The target is a head-tail adaptor protein from Vibrionaceae.

Target sequence: MARRIITAKRAVNIMQNCTVNLYIDGGVEKDGRWQSERTLIGENVGATKQRAKASQIARFERGGERKEGWSRLFLDSEPSQAPDWVETGGEMYKVYDVDFRPSRVYFAIIMAREL

Starting binder sequence: SEDEEIKEMIKVMRNMNESEAKKYVKKLRKDKGLSDDEVEHVAFIASMVQGVEVDDFLKEVMKQ

The predicted pose of the binder on its target:
């Protein structure tokens, strides 16, 4: 007799409080010069955004630079690749860590607001 | 339903501190006879609710 599987994805769906756009860093050559460019890899992705705890971000602040708006984000679906940037609520966030466990449907991101 | 069970877990754990949430998951494992796979998913849910690192939570709740 099979038991229904409790999954983190269903919890993310229940807790969803935002949608996000996902980007990666890239570059193109224009007029013989290399130029940085962000590429959209996910649009209107459902997510749960929450404030990150001090213990979750301590290692990134030991690297010197103070950041604001430290957040932990859970995506409700697997992105095509790990993003470098997340856009939500009119704000751009730099990604500092990802913990993607597709077999558990768990897609966690640590990020901070880019000023 | 399955969603109602998850909603209840979320509601209960939101009103707990991290230590209480770990004890709650250990008790739930015992009371409902959860498999290791099921406990892992519950630990992931707890990580989202409590804002704790999932591997640390798993290590604690898998002790017995």
């Amino acid at each position: 007799m099979a038991r229904r599987i409790i999954t983190a994805k269903r919890a993310v769906n229940i807790m969803q409080n935002c949608t996000v756009n996902l980007y990666i860093d890239g570059g193109v050559e224009k007029d013989g010069r290399w130029q940085s460019e962000r590429t959209l890899i996910g649009e209107n992705v459902g997510a749960t955004k929450q404030r990150a705890k001090a213990s979750q971000i301590a290692r990134f602040e030991r690297g010197g630079e103070r950041k604001e708006g430290w957040s932990r984000l859970f995506l409700d679906s697997e992105p095509s690749q790990a993003p470098d940037w997340v856009e939500t609520g009119g704000e751009m966030y730099k990604v500092y860590d990802v913990d993607f466990r597709p077999s558990r449907v768990y897609f966690a991101i640590i990020m901070a607001r880019e000023l | 339903s399955e969603d109602e069970e998850i909603k209840e877990m979320i509601k209960v754990m939101r009103n707990m501190n991290e230590s209480e949430a770990k004890k709650y998951v250990k008790k739930l494992r015992k009371d409902k006879g959860l498999s290791d796979d099921e406990v892992e998913h519950v630990a992931f849910i707890a990580s989202m609710v409590q804002g704790v690192e999932v591997d640390d939570f798993l290590k604690e709740v898998m002790k017995q």

Every structure and binding effect described here comes from computation, and none has been measured.

## Positions 40 and 54

What does Glu40Ile + Val54Pro do to the starting binder? Predicted binding is about the same, so the start remains the baseline. In the binder's third helix, Ile40 rests against target Arg104 without the salt bridge that glutamate made. In the fourth, Pro54 keeps valine's contact with target Tyr106. That salt bridge may be dispensable on its own.

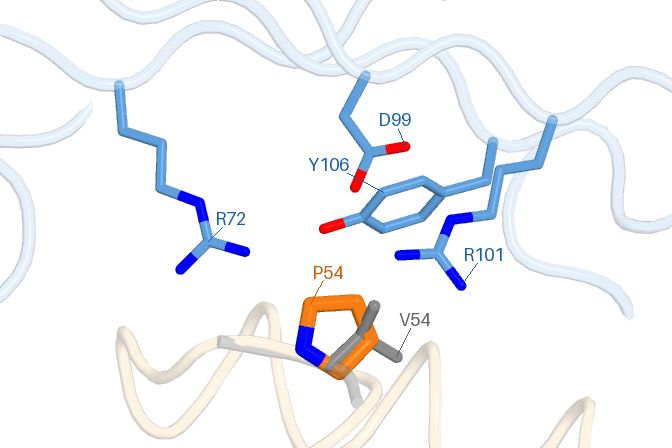
Val54Pro near target Arg72, Asp99, Arg101 and Tyr106, with the old side chain gray, the new one orange and target residues blue. Here and below, any dashes link polar atoms that lie close in one sampled model; a bond that most other predictions lack is treated as absent in the text.

## Positions 37 and 40

How does Asp37Ala + Glu40Ala fare? It is predicted to bind more weakly and is dropped. Both third-helix acids formed salt bridges with target Arg104, whereas Ala37 has no stable contact and Ala40 only grazes it. Removing both charges probably leaves the arginine poorly compensated.

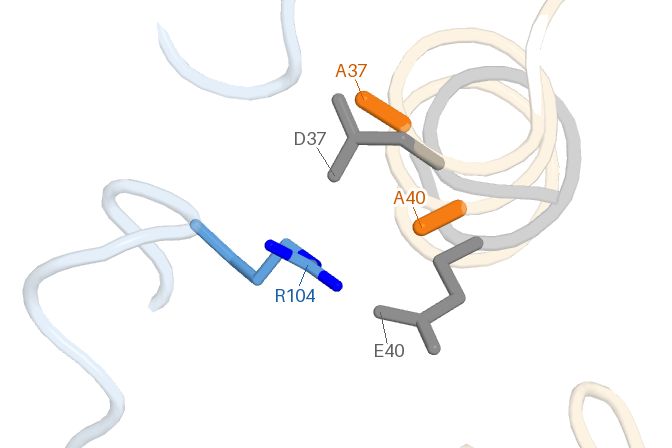
Asp37Ala + Glu40Ala beside target Arg104.

## Positions 2 and 32

What follows from Glu2Asn + Lys32Asn? Predicted affinity hardly moves, and the baseline stays. Near the binder's N-terminus, Glu2 touched target Arg4 and formed a salt bridge with Arg10; Asn2 instead hydrogen-bonds to the backbone of target Ile5. In the second helix, Asn32 retains lysine's backbone hydrogen bond to target Arg3, which needs no particular side chain.

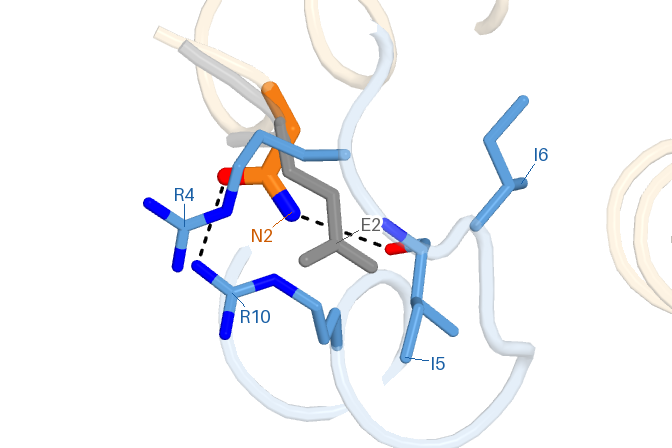
Glu2Asn with target Arg4, Ile5, Ile6 and Arg10.

## Positions 44 and 45

What happens with Phe44Trp + Ile45Tyr in the third helix? The predicted loss is large, and neither is kept. Trp44 still meets target Arg104 and Tyr106 but trades Arg101 for Ala8. Tyr45 keeps isoleucine's contact with target Ala11, reaches Ile6 and hydrogen-bonds to the Thr7 backbone. Elsewhere, links to target Arg3, Ile14 and Arg72 disappear, suggesting that the combined bulk shifts the binder.

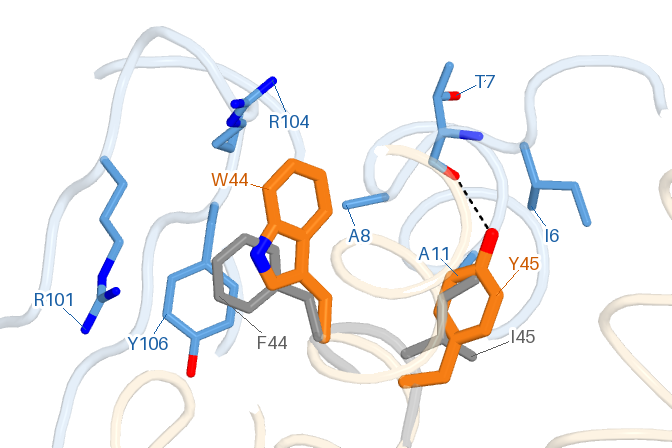
Phe44Trp + Ile45Tyr among target Ile6, Thr7, Ala8, Ala11, Arg101, Arg104 and Tyr106.

## Positions 2 and 41

How does Glu2Asp + His41Glu compare? It brings a predicted gain and becomes the baseline. His41, in the third helix, lay against target Ile5, Ile6, Thr7 and Arg104 and hydrogen-bonded to the Ile6 backbone. Glu41 stays against Thr7 and Arg104, bonds to the Ala8 backbone instead, and adds a salt bridge with Arg104. Asp2 leaves target Arg4 and Arg10 for Ile5. The new charge pair is a plausible cause, though neither mutation is tested alone.

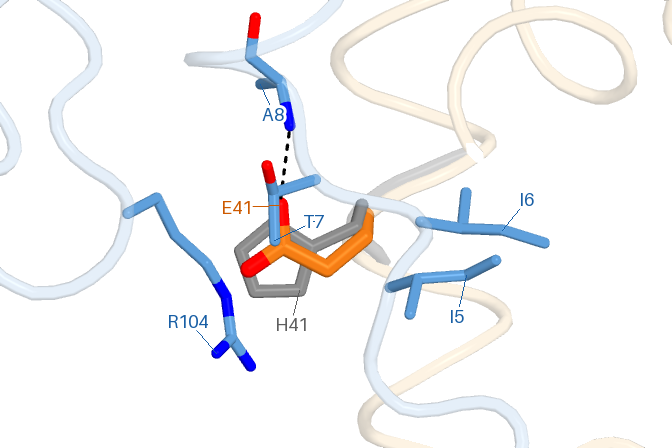
His41Glu with target Ile5, Ile6, Thr7, Ala8 and Arg104.

## Position 52

Does Val52Glu, in the loop after the third helix, matter? Predicted binding is essentially unchanged, so valine stays. Its backbone hydrogen-bonded to target Arg72, which Glu52 only brushes. An acid placed near an arginine does not necessarily form a salt bridge.

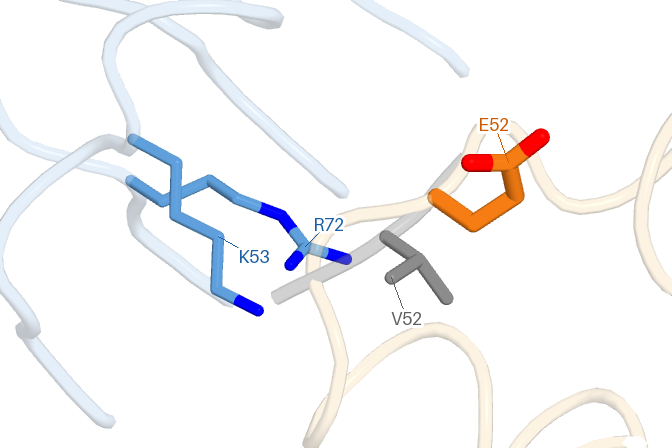
Val52Glu near target Lys53 and Arg72.

## Positions 5 and 37

What is the effect of Glu5Asp + Asp37Val? Predicted affinity stays level, and the baseline holds. In the first helix, the shorter Asp5 loses glutamate's contact with target Ile6. Val37 gives up the salt bridge to target Arg104, perhaps at little cost because binder Glu40 and Glu41 remain to balance that charge.

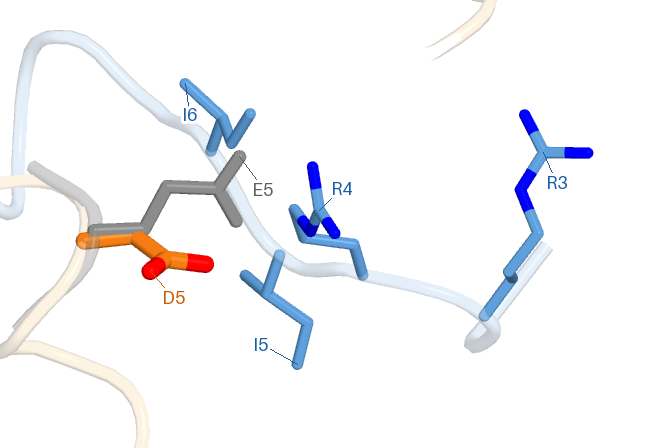
Glu5Asp near target Arg3, Arg4, Ile5 and Ile6.

## Positions 6 and 48

Where does Ile6Ala + Met48Ile lead? Predicted binding is weaker, and the pair is discarded. The binder's first-helix Ile6 nestled against target Ile6, Arg10, Ala11 and Ile14, a patch that alanine scarcely reaches. In the third helix, Ile48 keeps methionine's contacts with target Ala8 and Phe74 but swaps Val12 for Met15. Either lost packing at 6 or a poorer fit of the branched residue at 48 could be responsible.

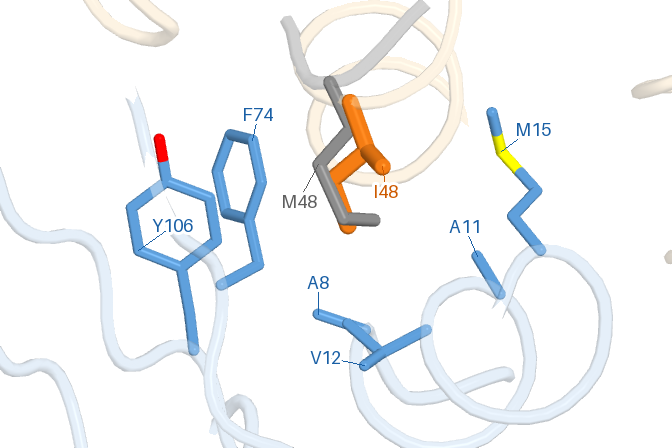
Met48Ile among target Ala8, Ala11, Val12, Met15, Phe74 and Tyr106.

## Positions 6 and 52

What about Ile6Ser + Val52Gln? This design is predicted to bind more weakly and is set aside. Of isoleucine's partners, Ser6 retains only target Ile6, while Gln52 loses the backbone hydrogen bond to target Arg72. Val52Glu lost that bond with no apparent penalty, so the small serine is the likelier cause.

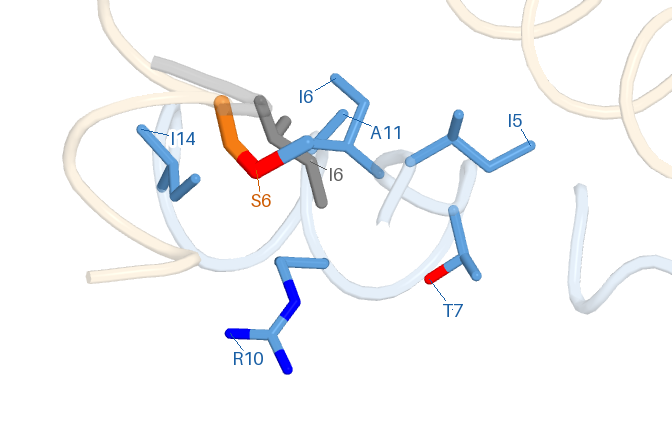
Ile6Ser with target Ile5, Ile6, Thr7, Arg10, Ala11 and Ile14.

## Positions 10 and 40

How does the binder respond to Ile10Val + Glu40Lys? Predicted affinity is lower, so the baseline stands. Ile10, in the first helix, covered target Ala11, Ile14 and Met15, but the shorter valine just skims Met15. Lys40 replaces a salt bridge with a positive charge beside target Arg104. Lost hydrophobic contact and repulsion may both contribute.

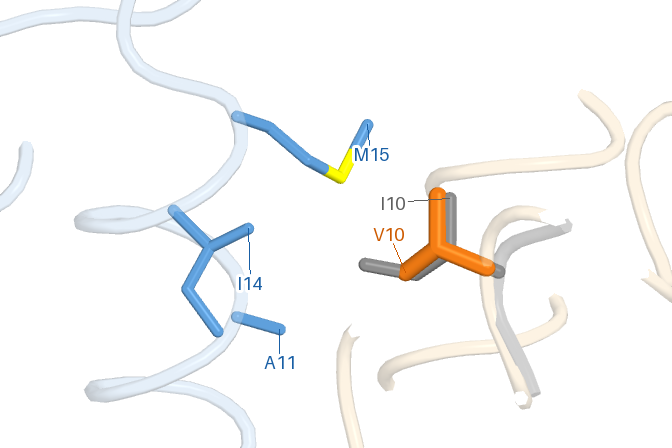
Ile10Val with target Ala11, Ile14 and Met15.

## Position 14

What does Arg14Trp do in the first helix? It is predicted to impair binding and is not kept. Arginine made only glancing contact with target Met15, whereas tryptophan packs against it. The contacts do not explain this loss.

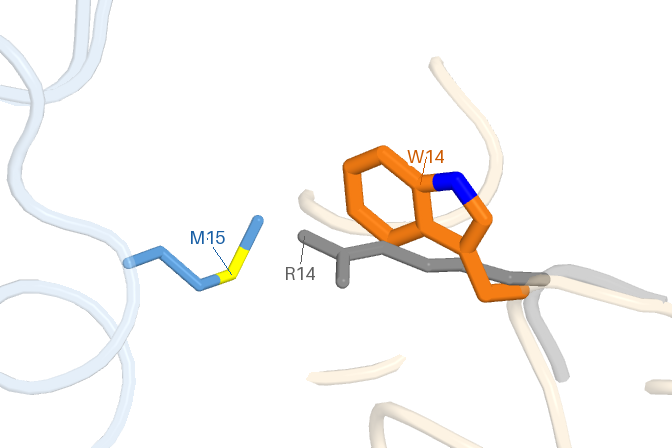
Arg14Trp beside target Met15.

## Positions 6 and 50

What comes of Ile6Thr + Gln50Val? Predicted binding is stronger, making this the new baseline. Thr6 keeps isoleucine's contacts with target Arg10, Ala11 and Ile14, and exchanges packing on Ile6 for a hydrogen bond to the Ile5 backbone. Threonine may suit this spot because it is branched like isoleucine yet carries a hydroxyl. Val50, late in the third helix, preserves the backbone hydrogen bond to target Lys53 and may share the credit.

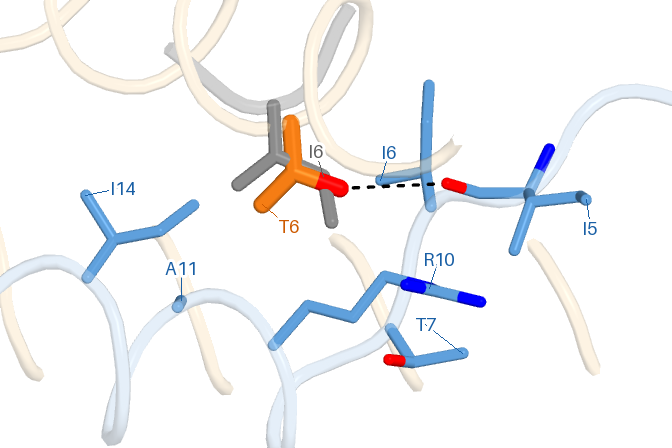
Ile6Thr with target Ile5, Ile6, Thr7, Arg10, Ala11 and Ile14.

## Positions 6 and 42

How does Thr6Ser + Val42Leu perform? The result is a predicted loss, and the baseline is retained. Ser6 touches only target Ile6, losing threonine's hydrogen bond and packing, which suggests that a hydroxyl is not enough without the methyl group. In the third helix, Val42 grazed target Ile6, while Leu42 leans on Ile5; its effect cannot be separated from serine's.

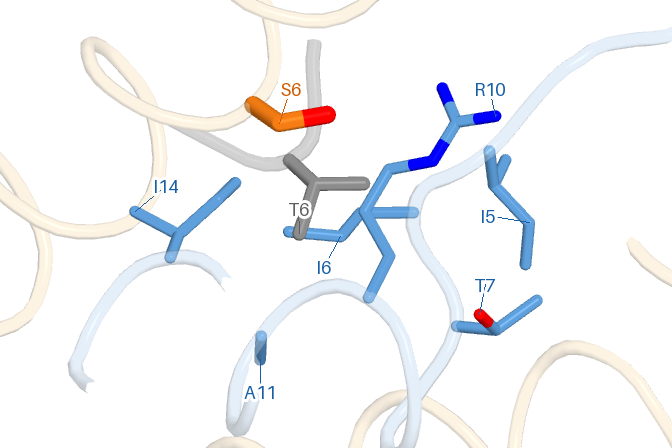
Thr6Ser with target Ile5, Ile6, Thr7, Arg10, Ala11 and Ile14.

## Positions 41 and 50

What does Glu41Asn + Val50Asn change? Predicted affinity is far lower, and both are rejected. Asn41 touches target Ile6 and Thr7 and bonds to the Ile6 backbone, much as histidine did, but gives up the Arg104 salt bridge and the Ala8 hydrogen bond. Asn50 keeps the backbone bond to target Lys53. The contacts point to position 41, although asparagine's low helix propensity could matter at either site.

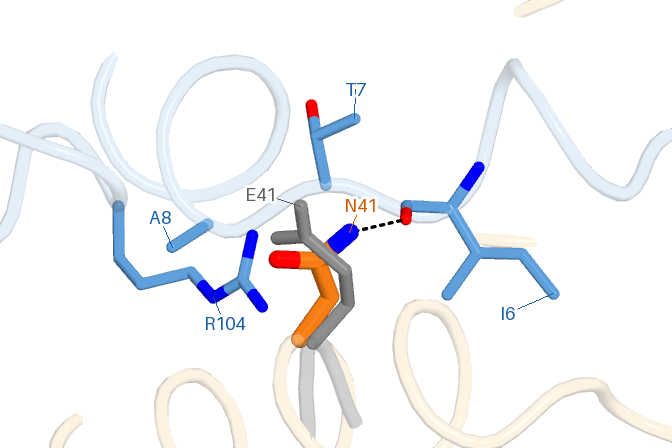
Glu41Asn with target Ile6, Thr7, Ala8 and Arg104.

## Positions 6 and 44

What is the outcome of Thr6Tyr + Phe44Glu? The pair is predicted to impair binding and is dropped. Tyr6 covers threonine's patch and hydrogen-bonds to the backbone of target Thr7 rather than Ile5, but binder Ile10 loses target Ala11 and Ile14, perhaps through crowding. Glu44 gains a salt bridge with target Arg104 and loses Arg101, and its charge may be a poor substitute for a nonpolar surface beside Tyr106.

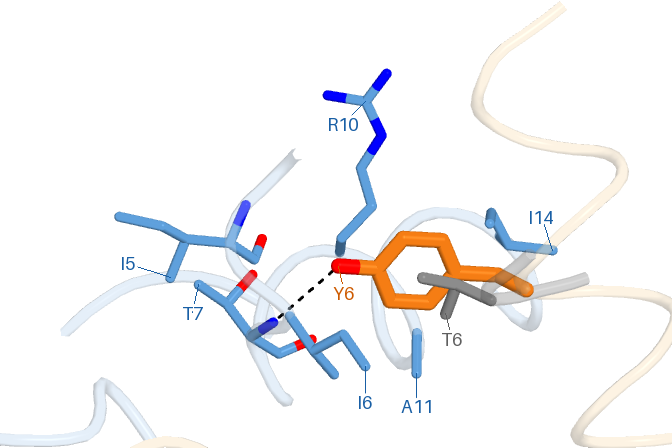
Thr6Tyr with target Ile5, Ile6, Thr7, Arg10, Ala11 and Ile14.

## Positions 34 and 40

Does Leu34Asn + Glu40Ser make a difference? Predicted binding is much the same, so neither is carried forward. Neither residue at loop position 34 holds a lasting target contact. Ser40 replaces the salt bridge to target Arg104 with a hydrogen bond, again suggesting that this acid is individually replaceable.

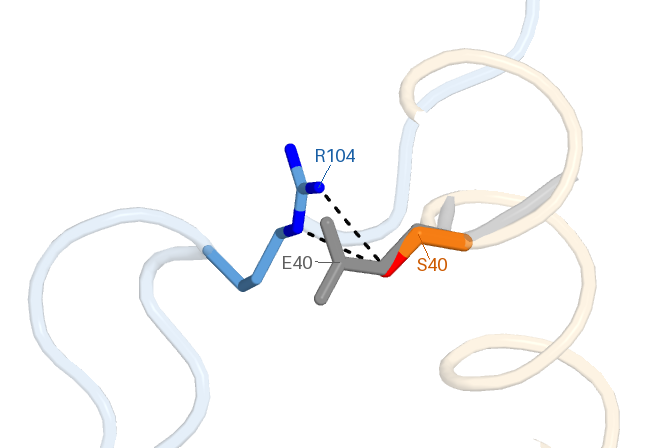
Glu40Ser beside target Arg104.

## Positions 40 and 45

How does Glu40Leu + Ile45Val turn out? It is predicted to bind more weakly, leaving the baseline in place. Leu40 touches target Arg104 without a salt bridge, as the tolerated Ile40 did. Ile45 spanned target Thr7, Ala8 and Ala11, while valine reaches only Ala11, making the shorter side chain the more likely cause.

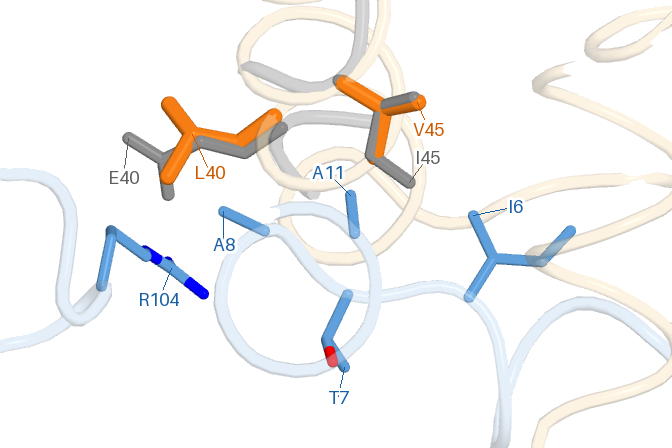
Glu40Leu + Ile45Val with target Ile6, Thr7, Ala8, Ala11 and Arg104.

## Position 45

What does Ile45Phe do alone? Predicted affinity falls, and isoleucine stays. The ring keeps target Thr7 and Ala11 but trades Ala8 for Ile6, while binder Thr6 and Glu41 lose their hydrogen bonds to the target backbone. Together with the tyrosine and valine designs, this suggests a space suited to isoleucine's size and shape.

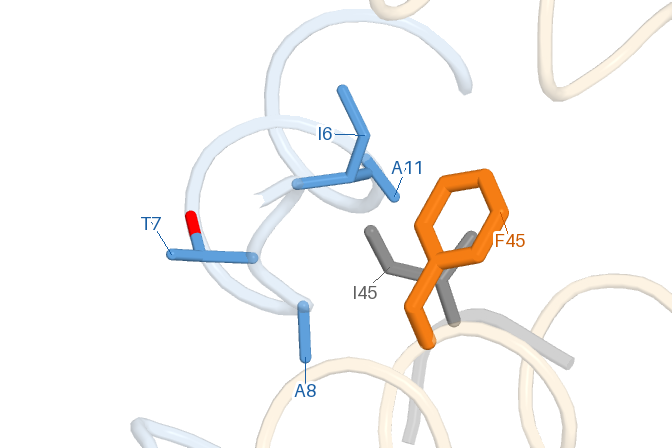
Ile45Phe with target Ile6, Thr7, Ala8 and Ala11.

## Position 44

What happens with Phe44Met? It is predicted to bind more tightly and becomes the baseline. Methionine keeps phenylalanine's contacts with target Arg101, Arg104 and Tyr106 and adds Ala8, while binder Val54 settles against Arg101 and Tyr106. Trp44 also reached Ala8 but lost Arg101, so a flexible, nonpolar chain may fit this site better than a rigid ring.

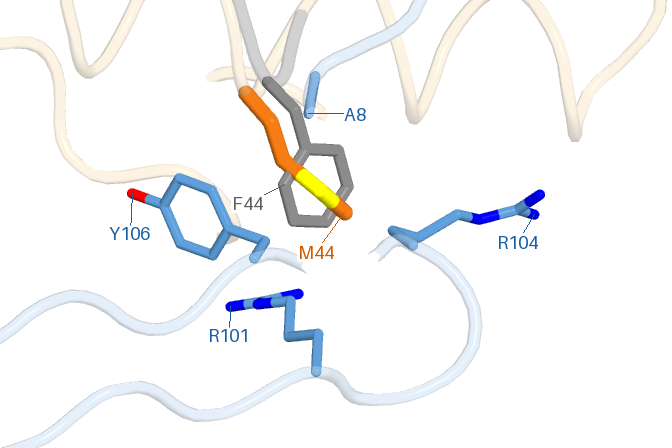
Phe44Met among target Ala8, Arg101, Arg104 and Tyr106.

## What this target wants

The best design carries Glu2Asp + Ile6Thr + His41Glu + Phe44Met + Gln50Val. It is predicted to bind far more tightly than the start, with a confidently modelled interface.

Final binder sequence: SDDEETKEMIKVMRNMNESEAKKYVKKLRKDKGLSDDEVEEVAMIASMVVGVEVDDFLKEVMKQ

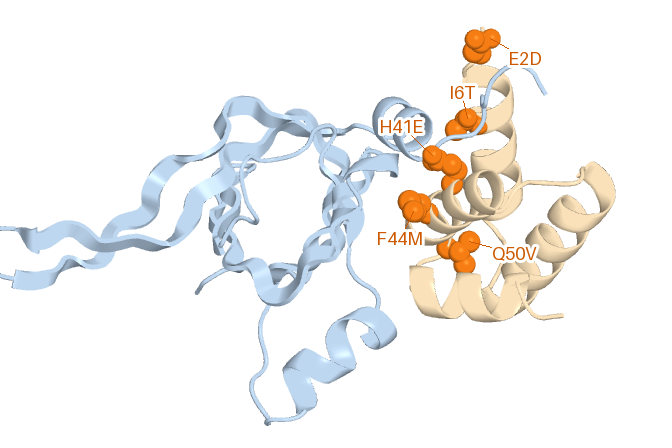
The final complex, with the target pale blue, the binder pale orange and side chains that differ from the start as orange spheres.

The predictions favor a binder whose first and third helices cover the target's nonpolar patch around Ala8, Ala11, Val12, Ile14 and Met15 with medium-sized side chains. Isoleucine is preferred at binder position 45, and flexible methionine at 44, against target Arg101, Arg104 and Tyr106. Binder Ile10 and Met48 appear worth keeping, as does Thr6, which combines packing with a hydrogen bond, though these were changed only in pairs.

Around target Arg104, the predictions favor negative charge, especially binder Glu41, which also bonds to the target backbone. The acids at binder positions 37 and 40 seem replaceable one at a time. The final binder also pairs Asp3 with target Arg10 and Asp55 with target Arg101, and positions 50 and 51 bond through their backbone to target Lys53 and Gln56.

Substitutions to avoid, going by the predictions, are phenylalanine at 45 and tryptophan at 14. Paired mutations also argue against very small or bulky residues at 6, valine at 10 or 45, tyrosine at 45, tryptophan or glutamate at 44, asparagine at 41 and a positive charge beside target Arg104.